Editing a nanobody against Pantoea YcgZ

The target was the regulatory protein YcgZ from Pantoea.

Target sequence, possibly a single domain: MHQTSLTPDTAGDLARNFTSVQTPSQQETLGSIVVEILRSGSVLSRAAISTALASRLEAAGSTEEEQRCRTLATLFASRQEAR

Starting nanobody, numbered sequentially along the chain: QVQLQESGGGLVQAGGSLRLSCAASGSTSSIKQSGWYRQAPGKEREFVAGISSDGSTIYADSVKGRFTISRDNAKNTVYLQMNSLKPEDTAVYYCAVTRKFLAFELLRDPNLYPYWGQGTQVTVSS

Predicted structure:
């Protein structure tokens, strides 16, 4: 609570984003992304999650899948500056 | 499946103008959002301008009033008109696109663009 964060990428901020995922289908999608990132040897970060979401969104075959990816992307968005 | 080629860069005197083009080929019929980014030596890549399929635009504060992004859907080409150029505009300029609509707040996130060009150098001499 002692610092303002405009680009939340600390372990605590990332965990908060994970706990805000509310539906089983969103949780399943995020879980598969996390496993994919970790198995590739990459650091788990908002950038890595956003990049994976972009790939999933590109491959999506349904409106439901697209919306699921967009919702997750909003939760994990990286921002350079608020306006 | 989408390939991008930037062009229009070069050397220009301060106060001058350039128009960059980003020509898309491949599976281009569903490009929904496009953006321009730039990277100066020793600096992180930064957002310059974005345009969505509904015509909405957004600009970095450093370029507002000087740069204009536009799109020609018939040619699958996005443009960046750069006026009143300054030495600090010197950078490699990249275009990026996605075939999926992203909410306004996500247009600035480079990680959400799966397709990128190779870049074109813009050099502004003082």
């Amino acid at each position: 609570m002692h610092q303002t964060s405009l680009t939340p990428d600390t372990a605590g901020d990332l965990a908060r984003n994970f706990t805000s995922v509310q539906t089983p289908s969103q949780q399943e999608t995020l879980g598969s992304i996390v496993v994919e990132i970790l198995r590739s040897g990459s650091v788990l970060s908002r950038a890595a999650i956003s990049t994976a979401l972009a790939s999933r969104l590109e491959a999506a075959g349904s409106t439901e899948e697209e919306q699921r990816c967009r919702t997750l992307a909003t939760l994990f968005a990286s921002r350079q500056e608020a306006r | 499946q989408v390939q991008l080629q930037e062009s229009g860069g070069g050397l220009v005197q301060a106060g001058g103008s350039l128009r960059l083009s980003c020509a898309a080929s491949g599976s281009t019929s569903s490009i929904k959002q496009s953006g321009w980014y730039r990277q100066a030596p020793g600096k992180e890549r930064e957002f310059v301008a974005g345009i969505s399929s509904d015509g909405s635009t957004i600009y970095a504060d450093s370029v507002k009033g000087r740069f204009t992004i536009s799109r020609d859907n018939a040619k699958n080409t996005v443009y960046l008109q750069m006026n009143s150029l300054k030495p600090e505009d010197t950078a490699v300029y990249y275009c990026a696109v996605t075939r999926k609509f992203l909410a306004f707040e996500l247009l600035r996130d480079p990680n959400l663009y799966p397709y990128w060009g190779q870049g074109t150098q813009v050099t502004v001499s003082s």

All structures and binding effects described here were computed, and none should be taken as an experimental result.

Round 1 applied D109Q+Y115E to the nanobody's CDR3 loop, removing one negative charge and adding another in place of a ring. The starting design, the first reference, had no reliable placement on YcgZ, so the old residues' partners were unknown. The variant came out behind in the prediction. It could not be placed reliably either, leaving no contacts to explain the result.

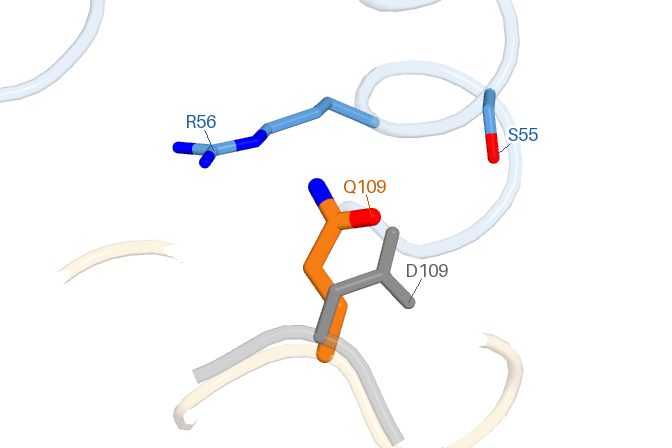
D109Q near target S55 and R56, with the old binder laid onto the new pose, the old side chain gray, the new one orange and target residues blue. Dashes in these pictures mark polar contacts in a single prediction; the text counts only contacts that most of the models share.

Round 2 tried R99H+R108I+N111P at CDR3 positions with no known contacts. In the prediction it fell behind the reference. Giving up two arginines and restricting the backbone with proline left the binding mode unresolved.

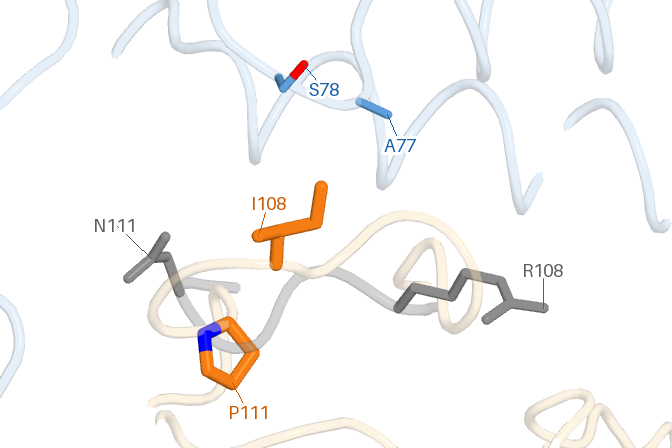
N111P and R108I near target A77 and S78, with the old binder laid onto the new pose.

Round 3 made F101Q+D109G+Y115R, trading two CDR3 rings for polar side chains and removing an acid, all without assigned partners. This design also came out behind. The more positive, probably more flexible loop found no definite site.

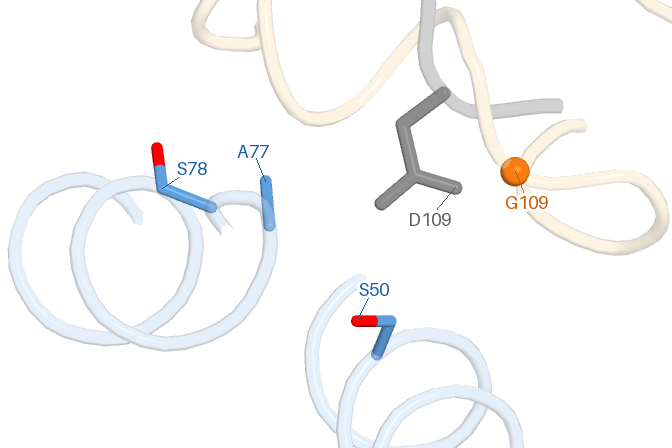
D109G with target S50, A77 and S78.

Round 4 tested L102I+D109F+L112E, which moved a CDR3 negative charge from position 109 to 112 and put a ring in its old place. What the original residues touched was unknown. The prediction put the variant behind the reference, with a placement too uncertain to show why.

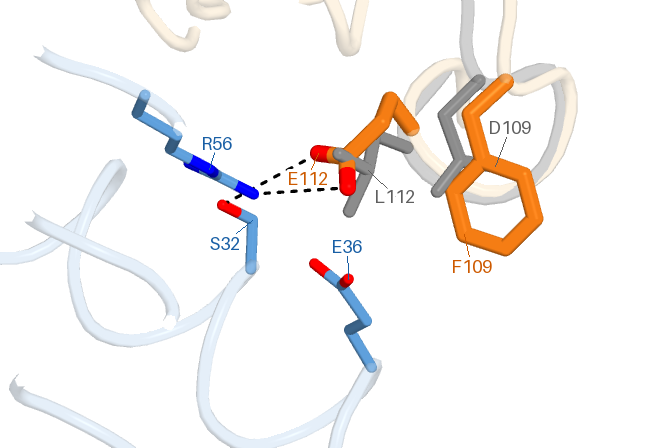
L112E and D109F near target S32, E36 and R56, with the old binder laid onto the new pose.

Round 5 used D109E+L112A to lengthen the CDR3 acid and trim the leucine, neither of which had established contacts. The reference again stayed ahead in the prediction. No trustworthy interface emerged to account for the difference.

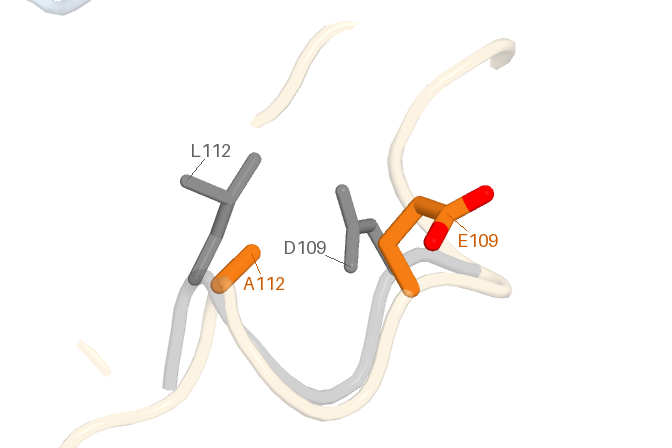
D109E and L112A, with the old binder laid onto the new pose and no target residue close enough to draw.

Round 6 combined S34T+F101Y+Y113A, the first in CDR1 and the others in CDR3, again at residues with unknown partners. The variant came out far ahead in the prediction and became the reference, carrying all three edits forward. It now had a defined position on YcgZ, with the backbone of binder Y101 hydrogen-bonded to R70 on a target helix. Binder T34 and A113 made no lasting target contact. The edits may have helped CDR3 adopt a suitable shape, perhaps by clearing a bulky ring from position 113, but none could be credited alone.

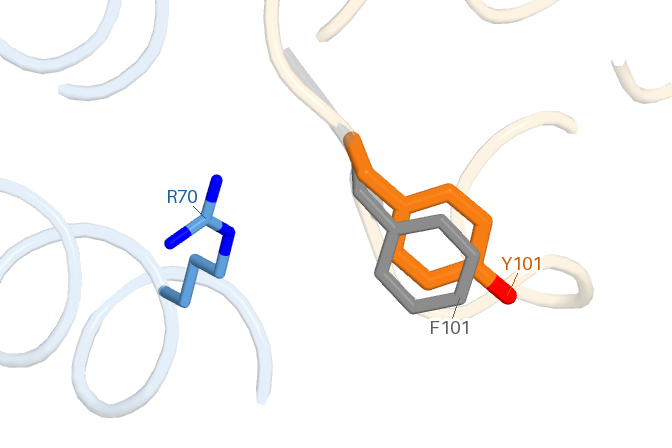
F101Y with target R70.

Round 7 introduced L106V+Y115W in CDR3. Binder L106 had rested on target A73 and T74, and binder Y115 on target E58, all helical positions. The pair came out far behind in the prediction, and the defined binding mode was lost. Valine may have been too short to reach the helix, or tryptophan too large for the tyrosine's space.

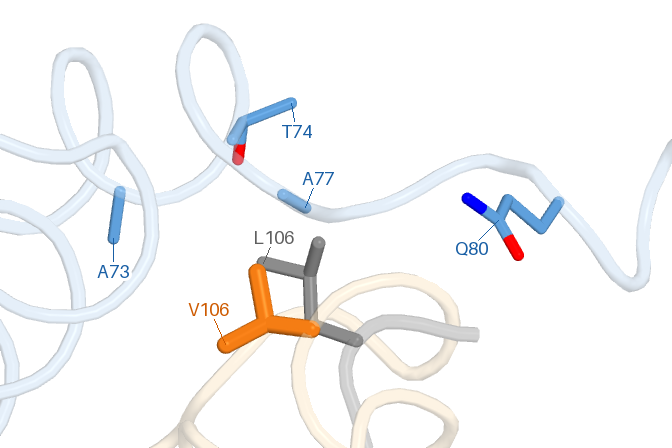
L106V with target A73, T74, A77 and Q80.

Round 8 made T34S+K100R+A103K. Binder T34 and A103 had no regular partners. K100, in CDR3, had lain against target L57, E58 and E66, forming a salt bridge with E66 and hydrogen bonds to the backbone of L57 and A60. The prediction placed this variant far behind, with no dependable interface. Arginine kept the charge, but its broad, flat tip may have fitted poorly where lysine's compact amino group met the end of a target helix. The other two edits could also have contributed.

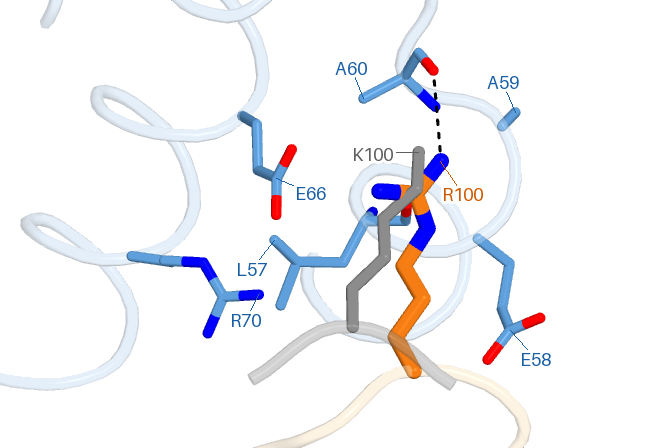
K100R with target L57, E58, A60, E66 and R70.

Round 9 put two positive charges into CDR3 with L106R+Y115K, replacing the leucine on target A73 and T74 and the tyrosine on target E58. The result was far behind the reference in the prediction. Although lysine might have been expected to pair with E58, the binder could no longer be placed with confidence. Charged, flexible side chains probably substituted poorly for the packing of a leucine and a ring.

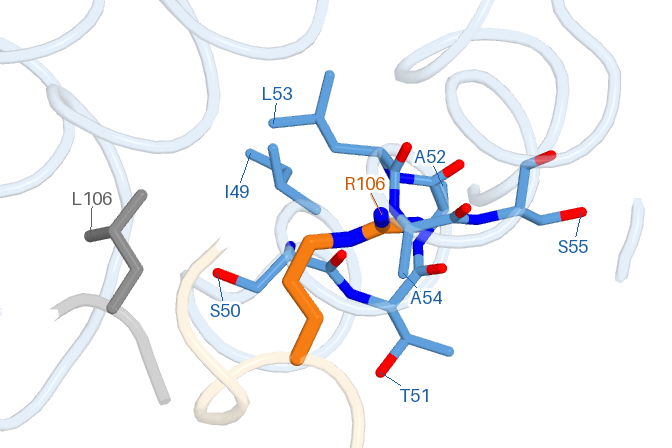
L106R near target residues I49 to S55, with the variant laid onto the earlier design's pose.

Round 10 tried K100N+Y101V+Y115L. These binder residues had supplied, respectively, the salt bridge to target E66 with its neighboring hydrogen bonds, the backbone bond to R70, and packing against E58. This combination landed far behind in the prediction, and its contacts were unresolved. Asparagine was too short and uncharged to reproduce the lysine's interactions, a plausible cause that the round did not isolate.

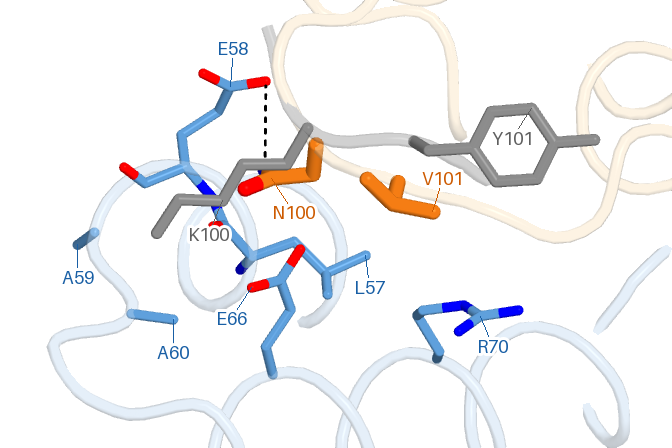
K100N and Y101V with target L57, E58, A60, E66 and R70.

Round 11 changed the later part of CDR3 with R108P+N111D+L112F. Binder R108 had only grazed target S78, while N111 had sat against target A47 and S50, and L112 against target S50, A73 and A77. The variant came out far behind, without a settled position in the model. Proline may have bent the loop, the new acid may have repelled binder D109, or phenylalanine may have crowded the leucine's site.

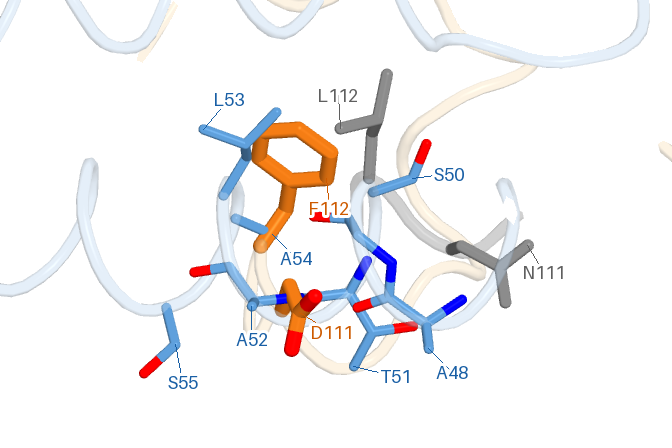
L112F and N111D near target residues A48 to S55, with the variant laid onto the earlier design's pose.

Round 12 tested Y101F+L106F, restoring the original residue where the binder's backbone met target R70 and enlarging the side chain on target A73 and T74. In the prediction it trailed the reference by a wide margin. No clear binding mode remained. A rigid ring at position 106 may have fitted badly against the helix, although an effect of losing the tyrosine hydroxyl could not be excluded.

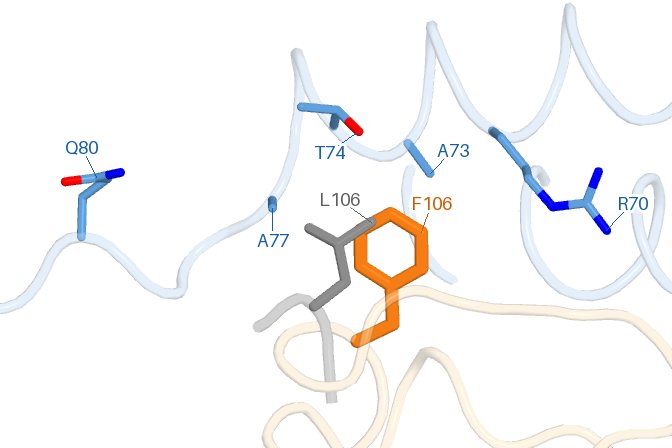
L106F with target R70, A73, T74, A77 and Q80.

Round 13 made the conservative edits D109E+L112I+Y115F. Binder D109 had hydrogen-bonded to target S50 and the backbone of S78 while touching A77 and S78. Binder L112 had covered target S50, A73 and A77, and Y115 had leaned on target E58. Despite the similar chemistry, the design came out far behind in the prediction and lost its reliable placement. Geometry probably mattered, since a longer acid could overshoot its hydrogen-bond partners and isoleucine branches closer to the backbone than leucine.

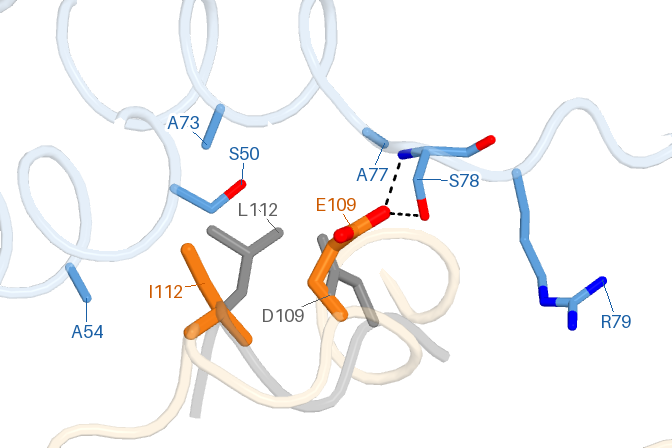
D109E and L112I with target S50, A73, A77 and S78.

Round 14 applied Y101H+L112T to the residue bonded to target R70 and the leucine spanning target S50, A73 and A77. The prediction left it far behind the reference, with no contacts that could be trusted. Because the bond at position 101 used the backbone, the likelier cause was that small, polar threonine covered the target's alanines poorly.

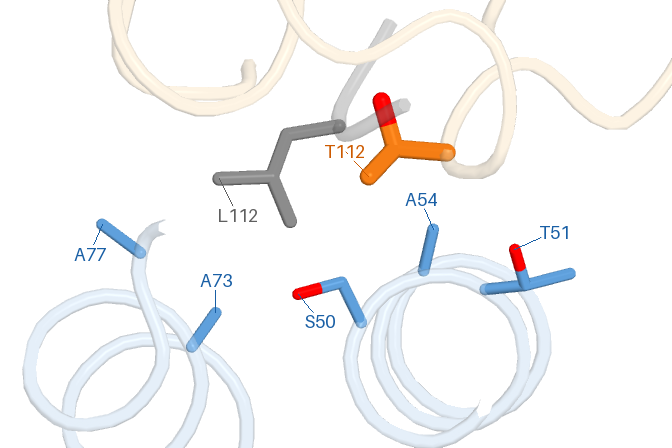
L112T with target S50, A54, A73 and A77.

Round 15 combined Y101S+D109Q+L112F. The old residues had provided the backbone bond to target R70, the hydrogen bonds to S50 and S78, and the packing around A73 and A77. This variant, too, came out far behind, and its modelled position was uncertain. Together with rounds 11, 13 and 14, it suggested little tolerance around binder D109 and L112, though neither was ever edited alone.

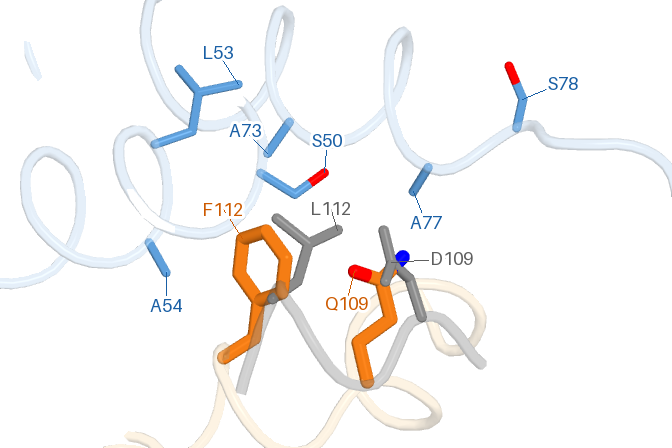
L112F and D109Q with target S50, L53, A73, A77 and S78.

Round 16 made Q33E+F104L, in CDR1 and CDR3 respectively, at residues with no persistent target contact. The design came out ahead in the prediction and became the reference, keeping both edits. Neither new side chain engaged YcgZ steadily. Elsewhere, binder Y101 gained packing against target R70, and binder K100 lost its hydrogen bond to the backbone of target L57. A small adjustment of the loop was possible, but the contacts did not clearly explain the gain.

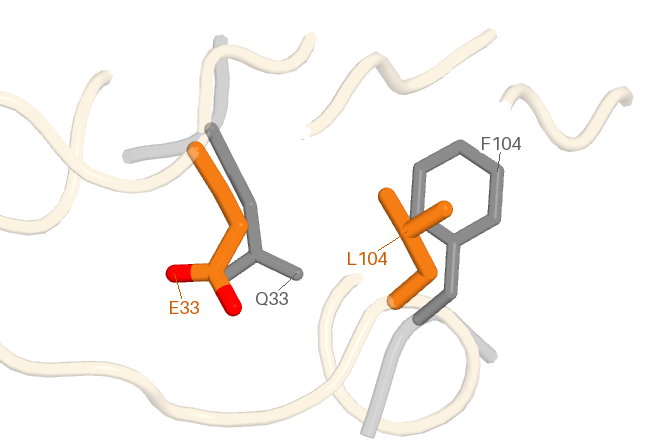
Q33E and F104L, with no target residue close enough to draw.

Round 17 tried S53N+Y101P. Binder S53, in CDR2, had no consistent partner, while Y101 both touched target R70 and bonded to it through the backbone. The variant came out about level in the prediction, and the reference was retained. Binder N53 made no steady contact, P101 kept the backbone bond but lost the packing, and K100 regained its bond to target L57. Proline retains a backbone carbonyl, which probably explained the surviving bond, and the ring at position 101 appeared dispensable in this setting.

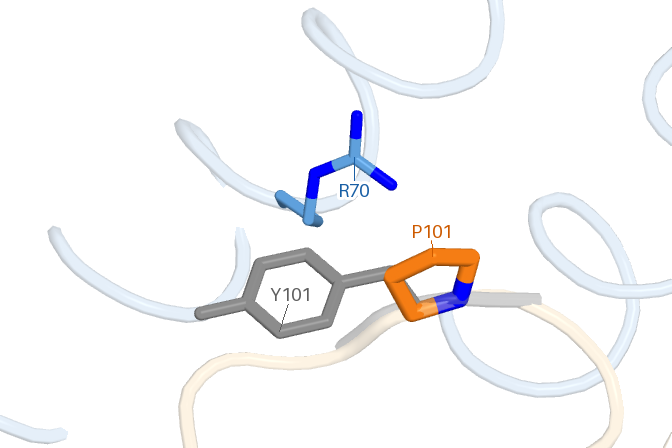
Y101P with target R70.

The best design overall was the one from round 16, carrying Q33E+S34T+F101Y+F104L+Y113A. It came out far ahead of the start in the prediction, with an interface modelled at moderate confidence.

Final sequence: QVQLQESGGGLVQAGGSLRLSCAASGSTSSIKETGWYRQAPGKEREFVAGISSDGSTIYADSVKGRFTISRDNAKNTVYLQMNSLKPEDTAVYYCAVTRKYLALELLRDPNLAPYWGQGTQVTVSS

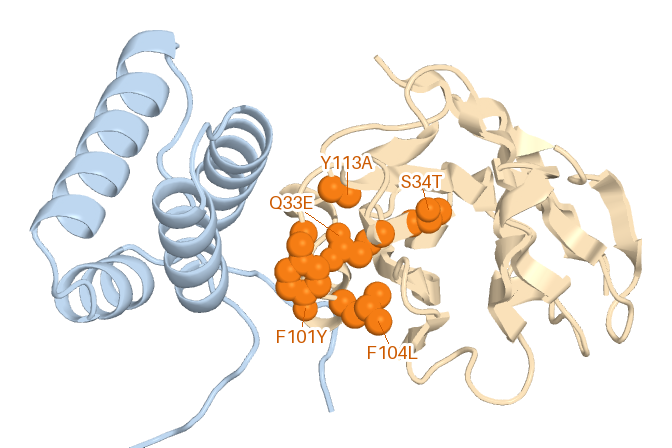
The whole final complex, with the target pale blue, the binder pale orange and side chains that differ from the start shown as orange spheres.

The predictions favored a binder that met YcgZ's mostly helical site through CDR3. At one end, they favored lysine at binder position 100, reaching target E66 and the backbone of E58 and A60. Around it, the backbone of binder R99 bonded to target E58, binder P114 and Y115 packed against that same residue, and binder L102 covered target L57. Position 101 mainly offered its backbone to target R70. At the other end, the preference was for leucines at 106 and 112 over the target's A73 and A77 patch, a short aspartate at 109 bonding to target S50 and S78, and asparagine at 111 against target A47 and S50.

Combinations that resized the side chains at 100, 106, 109, 112 or 115, or changed their polarity, were strongly disfavored in the defined interface, even when conservative. These preferences were inferred from grouped edits. The predicted gains came from leaving those side chains intact while editing CDR1 and trimming CDR3 rings at positions that ended up without steady target contact.